# A nanobody on the helical face of Vibrio iron-regulated protein A

The surface that this nanobody covered on iron-regulated protein A from Vibrio was built mostly from helices. Leucines and aromatic rings ran across it, with polar and charged side chains and stretches of loop nearby. All structures and effects described here came from computational prediction, and real binding may differ.

The target, possibly one domain of the full protein: MSNLKENLVAMQALYLADGSGLDFILRDKGQEALADDIAQQFEDTLETWPQESSLFDMLQTKAGYRTALAQFNKLEQLKYLIGEEAAIKLGVVIGFNATDGD

The starting nanobody: DVQLVESGGGLVQPGGSLRLSCAASESILNIPLIAWYRQGPGEQRELVAVIFNNGLILYADSVKGRFTISRDNAKNMVYLLMSNLRPEDTAVYYCNRGLEEPWGQGTQVTVSS

Predicted complex (target, then binder):
Amino acid sequence: MSNLKENLVAMQALYLADGSGLDFILRDKGQEALADDIAQQFEDTLETWPQESSLFDMLQTKAGYRTALAQFNKLEQLKYLIGEEAAIKLGVVIGFNATDGD
Amino acid sequence: DVQLVESGGGLVQPGGSLRLSCAASESILNIPLIAWYRQGPGEQRELVAVIFNNGLILYADSVKGRFTISRDNAKNMVYLLMSNLRPEDTAVYYCNRGLEEPWGQGTQVTVSS
């Protein structure tokens, strides 16, 4: 679990990048609400990070299983916000090549 | 509710191979994980392998390098390929969505010379 947490912290730092990351790009394109949602999702996911060192060990009990699933769902929400919503909003802005009419 | 049905067990000699199947009654695309468990005679049920819907795979140390879990989303199937089987792998094997009742009937794997 700790390596995955370190990766998530690094992703949060890149998202913010002292005002030059994806957070800034989204806000510059008028997507402040989405930028806030992504920032909040990073913080919520990190705040609830499990203390166990091994995901496999967590999955030995129902309580560990519930914790792992809750964390998985928070990661899936983060993936959705960045991989679906942000990509669409930035693609719409970049797609001023308005020849496609989608 | 998704029903999971185990099959593919049997009697095999040490060093042999078996492939277990876990057939789902509905799409497995939205099930976060499916896992194989096993329960030997007089033992507690133990986790063997897990596959998440994002492709993450976990194995018990006792089966790493010998067992391979996989999924076929189009067929709603999860498989456990067991190679280089040992007598201590003898158990009833179950697939489940993460310790959720009810358990299936399981499939018996017996490794004996």

Residues are numbered sequentially along each chain, without an antibody numbering scheme. In the starting model, the binder's CDR2 loop lay against the target's Leu55, Phe56, Leu59 and Phe72, with framework residues alongside. CDR1 reached the target's Tyr65, Leu69 and Phe72, while CDR3 met its Thr61, Lys62 and Tyr65. Each step altered the best design so far, called the template, and was judged against it.

## CDR2 and CDR1 against the helices

The first step, Leu58Met, weakened predicted affinity for the target. The binder's Leu58 had rested on the target's Leu55 and Phe56, whereas the variant could not be placed on the target with confidence. Methionine is also hydrophobic, but it is unbranched and more flexible, so the compact shape of leucine may have suited this patch better.

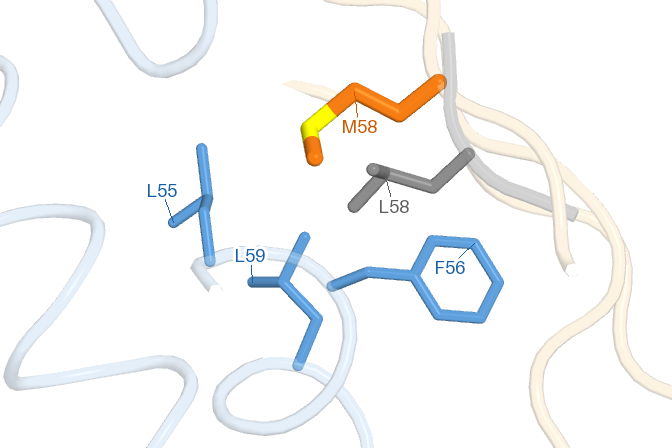
Leu58Met beside the target's Leu55, Phe56 and Leu59, with the old side chain in gray, the new one in orange and target residues in blue. Here and below, any dashes link polar atoms that lie close in one sampled model; a bond that most other predictions lack is treated as absent in the text.

For the Asn53Leu variant, the computed strength of binding stayed about the same. The binder's Asn53 had lain against the target's Phe72, and leucine found no lasting partner. That contact apparently counted for little, and the starting design remained the template.

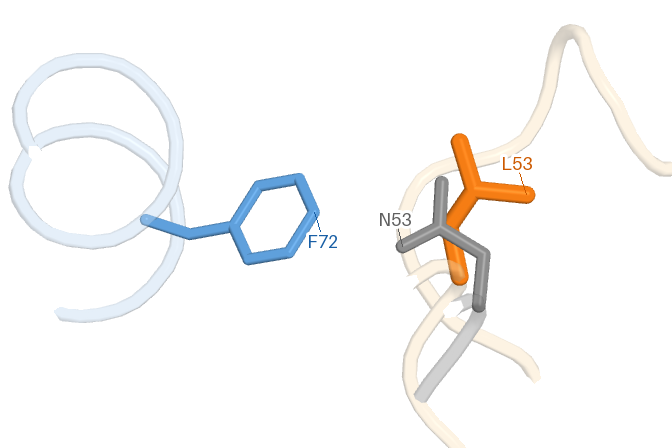
Asn53Leu near the target's Phe72.

The Phe52Pro variant was predicted to engage the target less strongly than the template did. The binder's Phe52 had spanned the target's Leu55 and Phe72, and with proline there the complex had no reliable arrangement. Proline both removes the aromatic ring and constrains the backbone, and either could have been responsible.

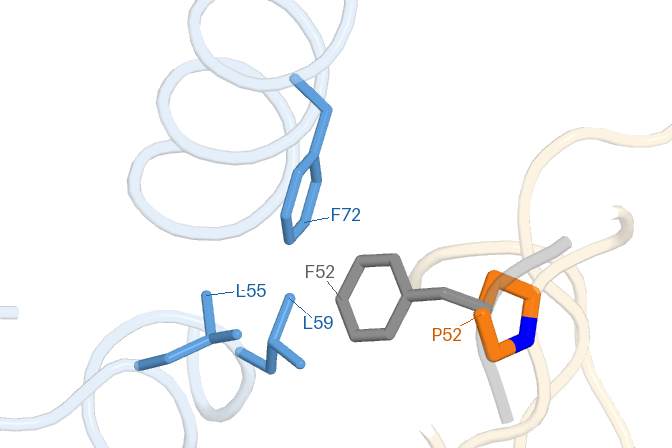
Phe52Pro with the target's Leu55, Leu59 and Phe72.

In CDR1, Leu33Glu lowered the expected affinity. The binder's Leu33 had leaned on the target's Tyr65, and the variant's position on the target became uncertain. A carboxylate is costly to withdraw from water without a compensating partner, which probably made it a poor substitute for leucine against an aromatic ring.

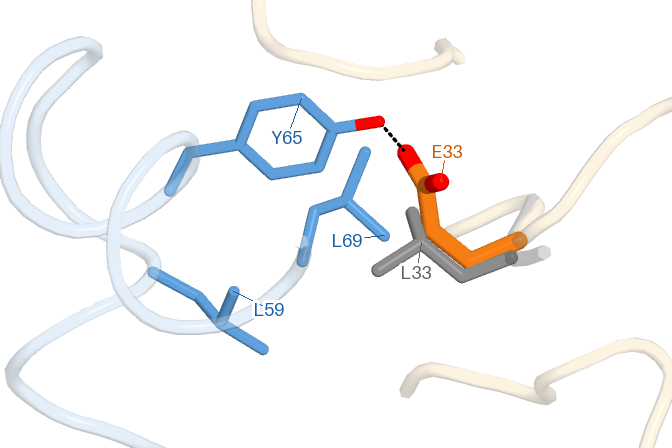
Leu33Glu with the target's Leu59, Tyr65 and Leu69.

With Phe52Ser, modelled binding weakened. The packing against the target's Leu55 and Phe72 again gave way to an ill-defined complex. Serine lacks proline's backbone constraint, so the simplest reading of both mutations was that this position needed a large nonpolar side chain.

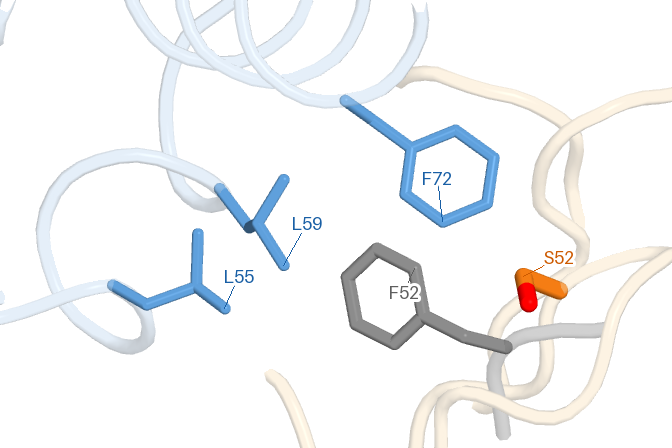
Phe52Ser with the target's Leu55, Leu59 and Phe72.

The Tyr59Leu variant was expected to hold the target about as firmly as the template. Tyrosine and leucine alike only grazed the target's Phe56, so there was little interaction to gain or lose. The mutation was not kept.

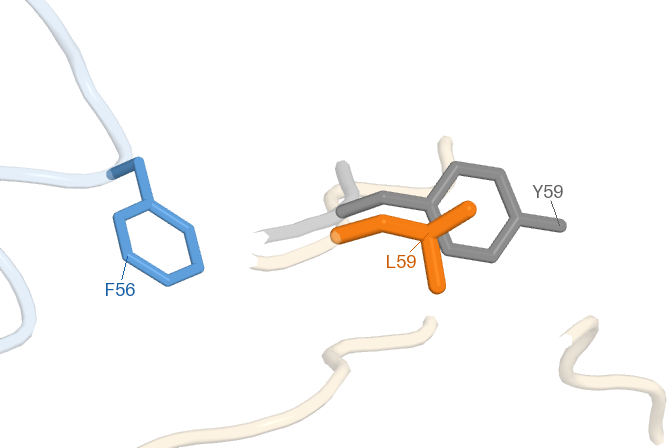
Tyr59Leu beside the target's Phe56.

Asn54Met improved predicted affinity, and the variant became the template. The binder's Asn54 had touched the target's Phe72, yet methionine made no consistent contact at this stage. The contacts therefore did not explain the gain.

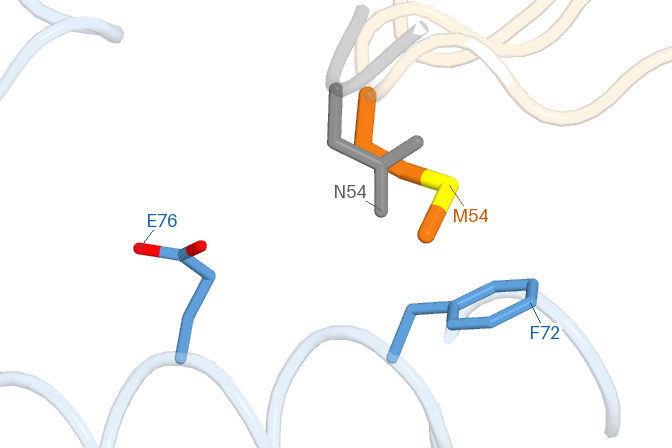
Asn54Met near the target's Phe72 and Glu76.

When Leu33Glu was made on this new template, the computed strength of binding fell. As before, leucine's contact with the target's Tyr65 was replaced by a complex that could not be modelled with confidence. The same result on two backgrounds supported the inference that a negative charge was unwelcome here.

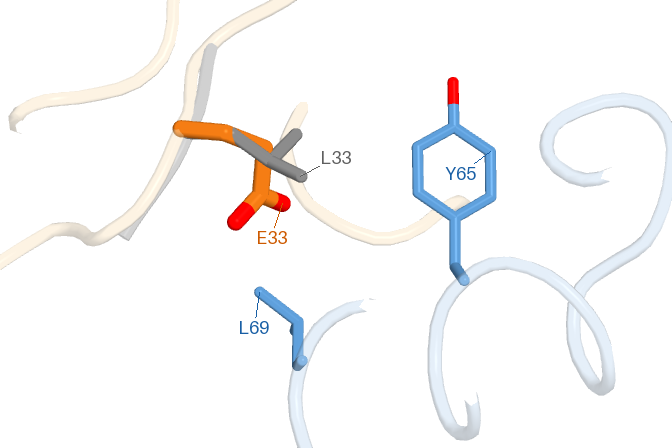
Leu33Glu near the target's Tyr65 and Leu69, with the variant laid onto the earlier design's pose.

The Tyr59Leu variant of the new template was predicted to bind about as strongly as its parent. Both side chains again merely brushed the target's Phe56. The binder's Phe52 lost its contact with the target's Phe72, without an evident overall cost, and the template stayed as it was.

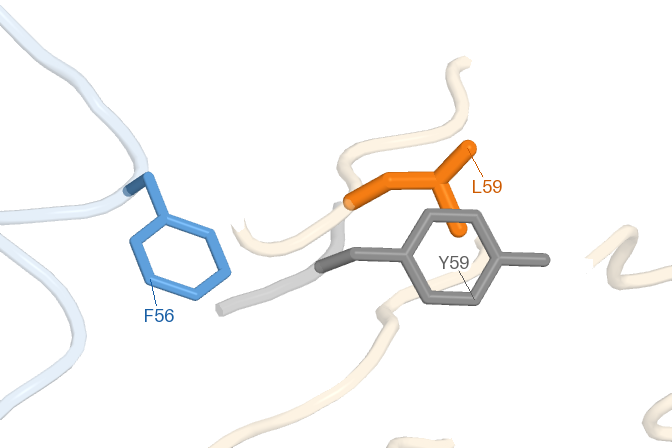
Tyr59Leu and the target's Phe56.

## The CDR2 tip and the surface around Phe72

Asn53Arg raised the expected affinity and was carried forward. In the template, the binder's Asn53 had no stable partner, whereas arginine formed a salt bridge with the target's Glu76. The neighboring binder residue Met54 also settled onto the target's Leu75 and Glu76. Since leucine at position 53 had made little difference, the benefit probably came from a long, positively charged side chain that could reach the carboxylate and perhaps steady the loop.

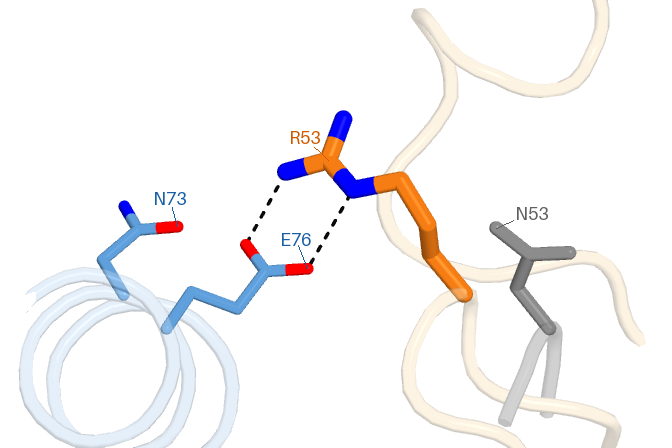
Asn53Arg with the target's Asn73 and Glu76.

For the Leu56Tyr variant, predicted binding grew stronger, making it the next template. The binder's Leu56 had touched the target's Phe72 and Thr99. Tyrosine kept both and extended to the target's Leu4 and Leu55, suggesting that the larger ring filled space that leucine had left open.

The surroundings adjusted too. The binder's Met54 gained a backbone hydrogen bond to the target's Lys79, and the binder's Phe52 reached the target's Leu69. Packing on the target's Leu59 passed from the binder's Val50 and Phe52 to its Leu47.

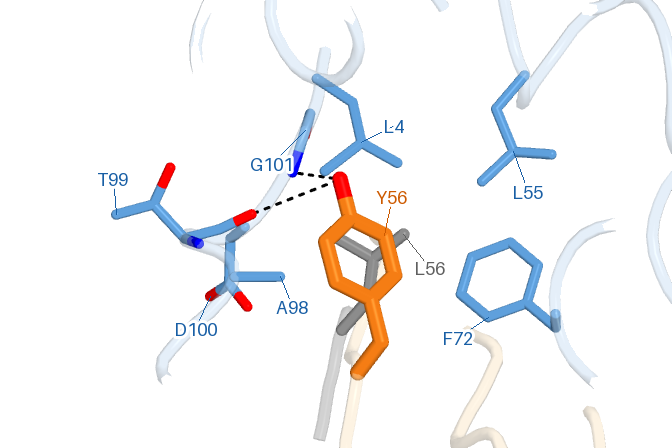
Leu56Tyr among the target's Leu4, Leu55, Phe72 and Thr99.

The Met54Phe variant bound less strongly than the template in the prediction and was set aside. The binder's Met54 had lain across the target's Phe72, Leu75 and Glu76 while making its backbone hydrogen bond to Lys79. Phenylalanine retained only Phe72 and Glu76. The binder's Tyr56 also came away from the target's Phe72, its Phe52 shifted from the target's Leu69 to Leu59, and its Leu47 lost that same Leu59. A flexible chain seemed to fit here, while a rigid ring may have displaced the loop.

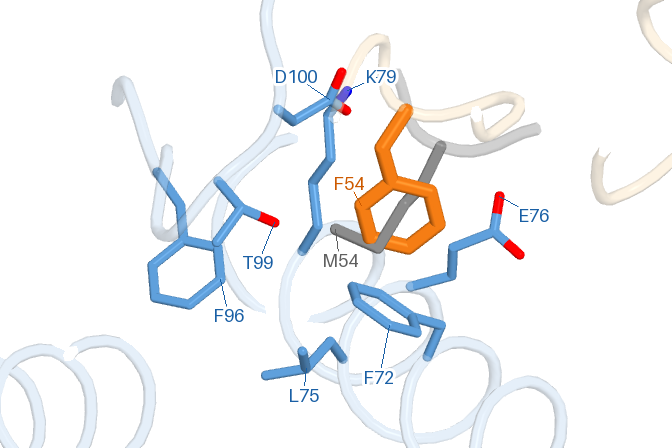
Met54Phe with the target's Phe72, Leu75, Glu76 and Lys79.

## CDR3 and the flanks of the interface

The combination Leu58Met + Tyr59His + Leu99Thr sharply weakened predicted affinity and was not kept. The binder's Met58 held the contacts that leucine had made with the target's Leu55 and Phe56. Its His59 formed hydrogen bonds with the target's Asp102, one involving backbone, where tyrosine had only skimmed Phe56. In CDR3, the binder's Leu99 had packed against the target's Thr61 and Tyr65, but the smaller, more polar threonine made just glancing contact with the target's Leu59 and Lys62.

The target's Tyr65 lost its hydrogen bond with the binder's Tyr37 and gained others with Arg97 and Glu100. The binder's Val50 picked up the target's Leu59, while its Phe52 left Leu69. Lost CDR3 packing was a plausible cause of the decline, but Leu58Met had already been unfavorable alone, and the blame could not be apportioned. The new hydrogen bonds evidently did not compensate.

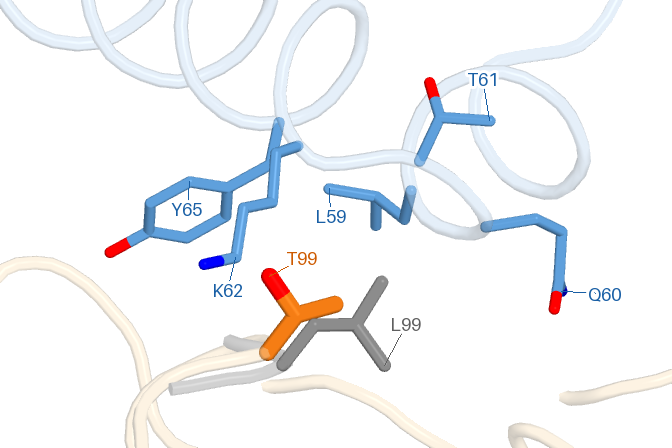
Leu99Thr with the target's Leu59, Thr61, Lys62 and Tyr65.

For the Glu100Met variant, the modelled strength of binding was essentially unchanged. The binder's Glu100 had made only fleeting contact with the target's Lys62, and methionine had no regular partner. The nearby opposite charges had apparently contributed little, and the template kept its glutamate.

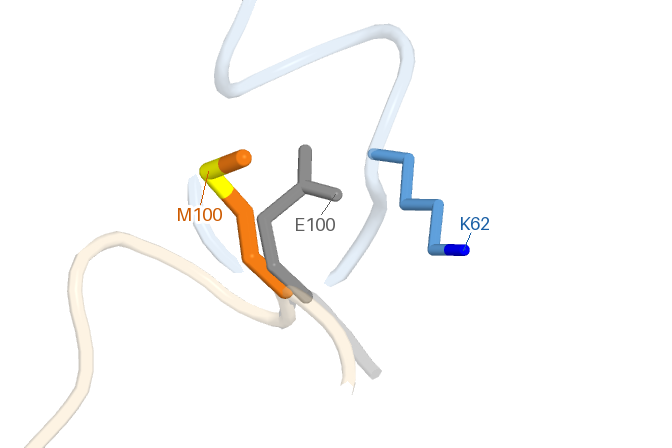
Glu100Met near the target's Lys62.

The Pro32Gly + Ile57Lys + Tyr59Phe variant was predicted to engage the target more strongly than the template did, and took its place. Binder position 32 lightly touched the target's Leu69 both before and after, position 57 had no persistent contact in either form, and position 59 still just brushed the target's Phe56. Elsewhere, the binder's Phe52 moved from the target's Leu69 to Ala68. These small differences offered no clear explanation, and no single mutation could be credited.

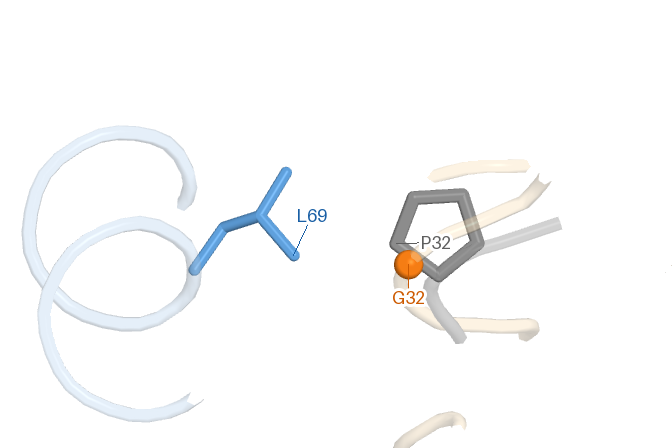
Pro32Gly beside the target's Leu69.

## The hollow between Leu4 and Thr99

Tyr56Val reduced the expected affinity and was not retained. Valine at this binder position kept the target's Phe72 and Thr99 but fell short of Leu4 and Leu55, which tyrosine had reached. The binder's Arg53 stopped packing on the target's Glu76, and its Met54 lost the backbone hydrogen bond to Lys79. Contact with the target's Leu59 reverted from the binder's Leu47 to its Val50 and Phe52. This largely reversed the changes seen with Leu56Tyr, suggesting that the ring both filled the hollow and helped to seat the loop.

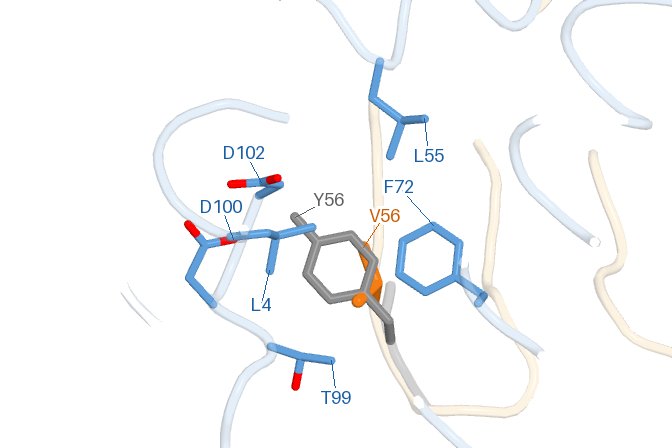
Tyr56Val among the target's Leu4, Leu55, Phe72 and Thr99.

## The interface as a whole

The best design carried Pro32Gly + Asn53Arg + Asn54Met + Leu56Tyr + Ile57Lys + Tyr59Phe. It was predicted to bind far better than the starting nanobody, although confidence in its modelled interface was only moderate.

Its sequence: DVQLVESGGGLVQPGGSLRLSCAASESILNIGLIAWYRQGPGEQRELVAVIFRMGYKLFADSVKGRFTISRDNAKNMVYLLMSNLRPEDTAVYYCNRGLEEPWGQGTQVTVSS

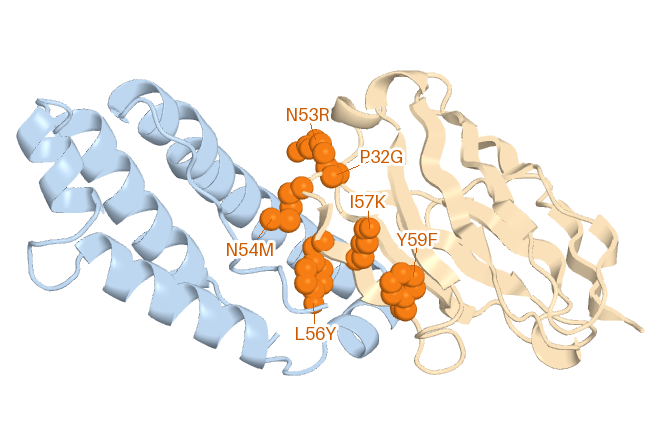
The whole final complex, with the target in pale blue, the binder in pale orange and the side chains that differ from the start as orange spheres.

The predictions favored a nonpolar core centered on CDR2. The binder's Phe52 covered the target's Leu55, Ala68 and Phe72, and its Leu58 rested on Leu55 and Phe56. Position 56 did best with a large aromatic side chain, tyrosine, reaching the target's Leu4, Leu55, Phe72 and Thr99. Beside this core, the predictions favored arginine at binder position 53, paired with the target's Glu76 and hydrogen-bonded to Asn73. At position 54 they favored a flexible methionine lying across the target's Phe72, Leu75, Glu76 and Thr99.

Around the target's Tyr65, the preferred design kept the binder's Leu33 and Leu99, although Leu99 was never changed alone. The framework added a hydrogen bond from Tyr37 to that tyrosine, and packing from Leu47 and Ala60 on the target's Phe56, none of it tested by mutation. Binder positions 59 and 100 tolerated the single substitutions tried. The predictions argued against small side chains at binder positions 52 and 56, a negative charge at 33, a rigid ring at 54 and methionine in place of leucine at 58.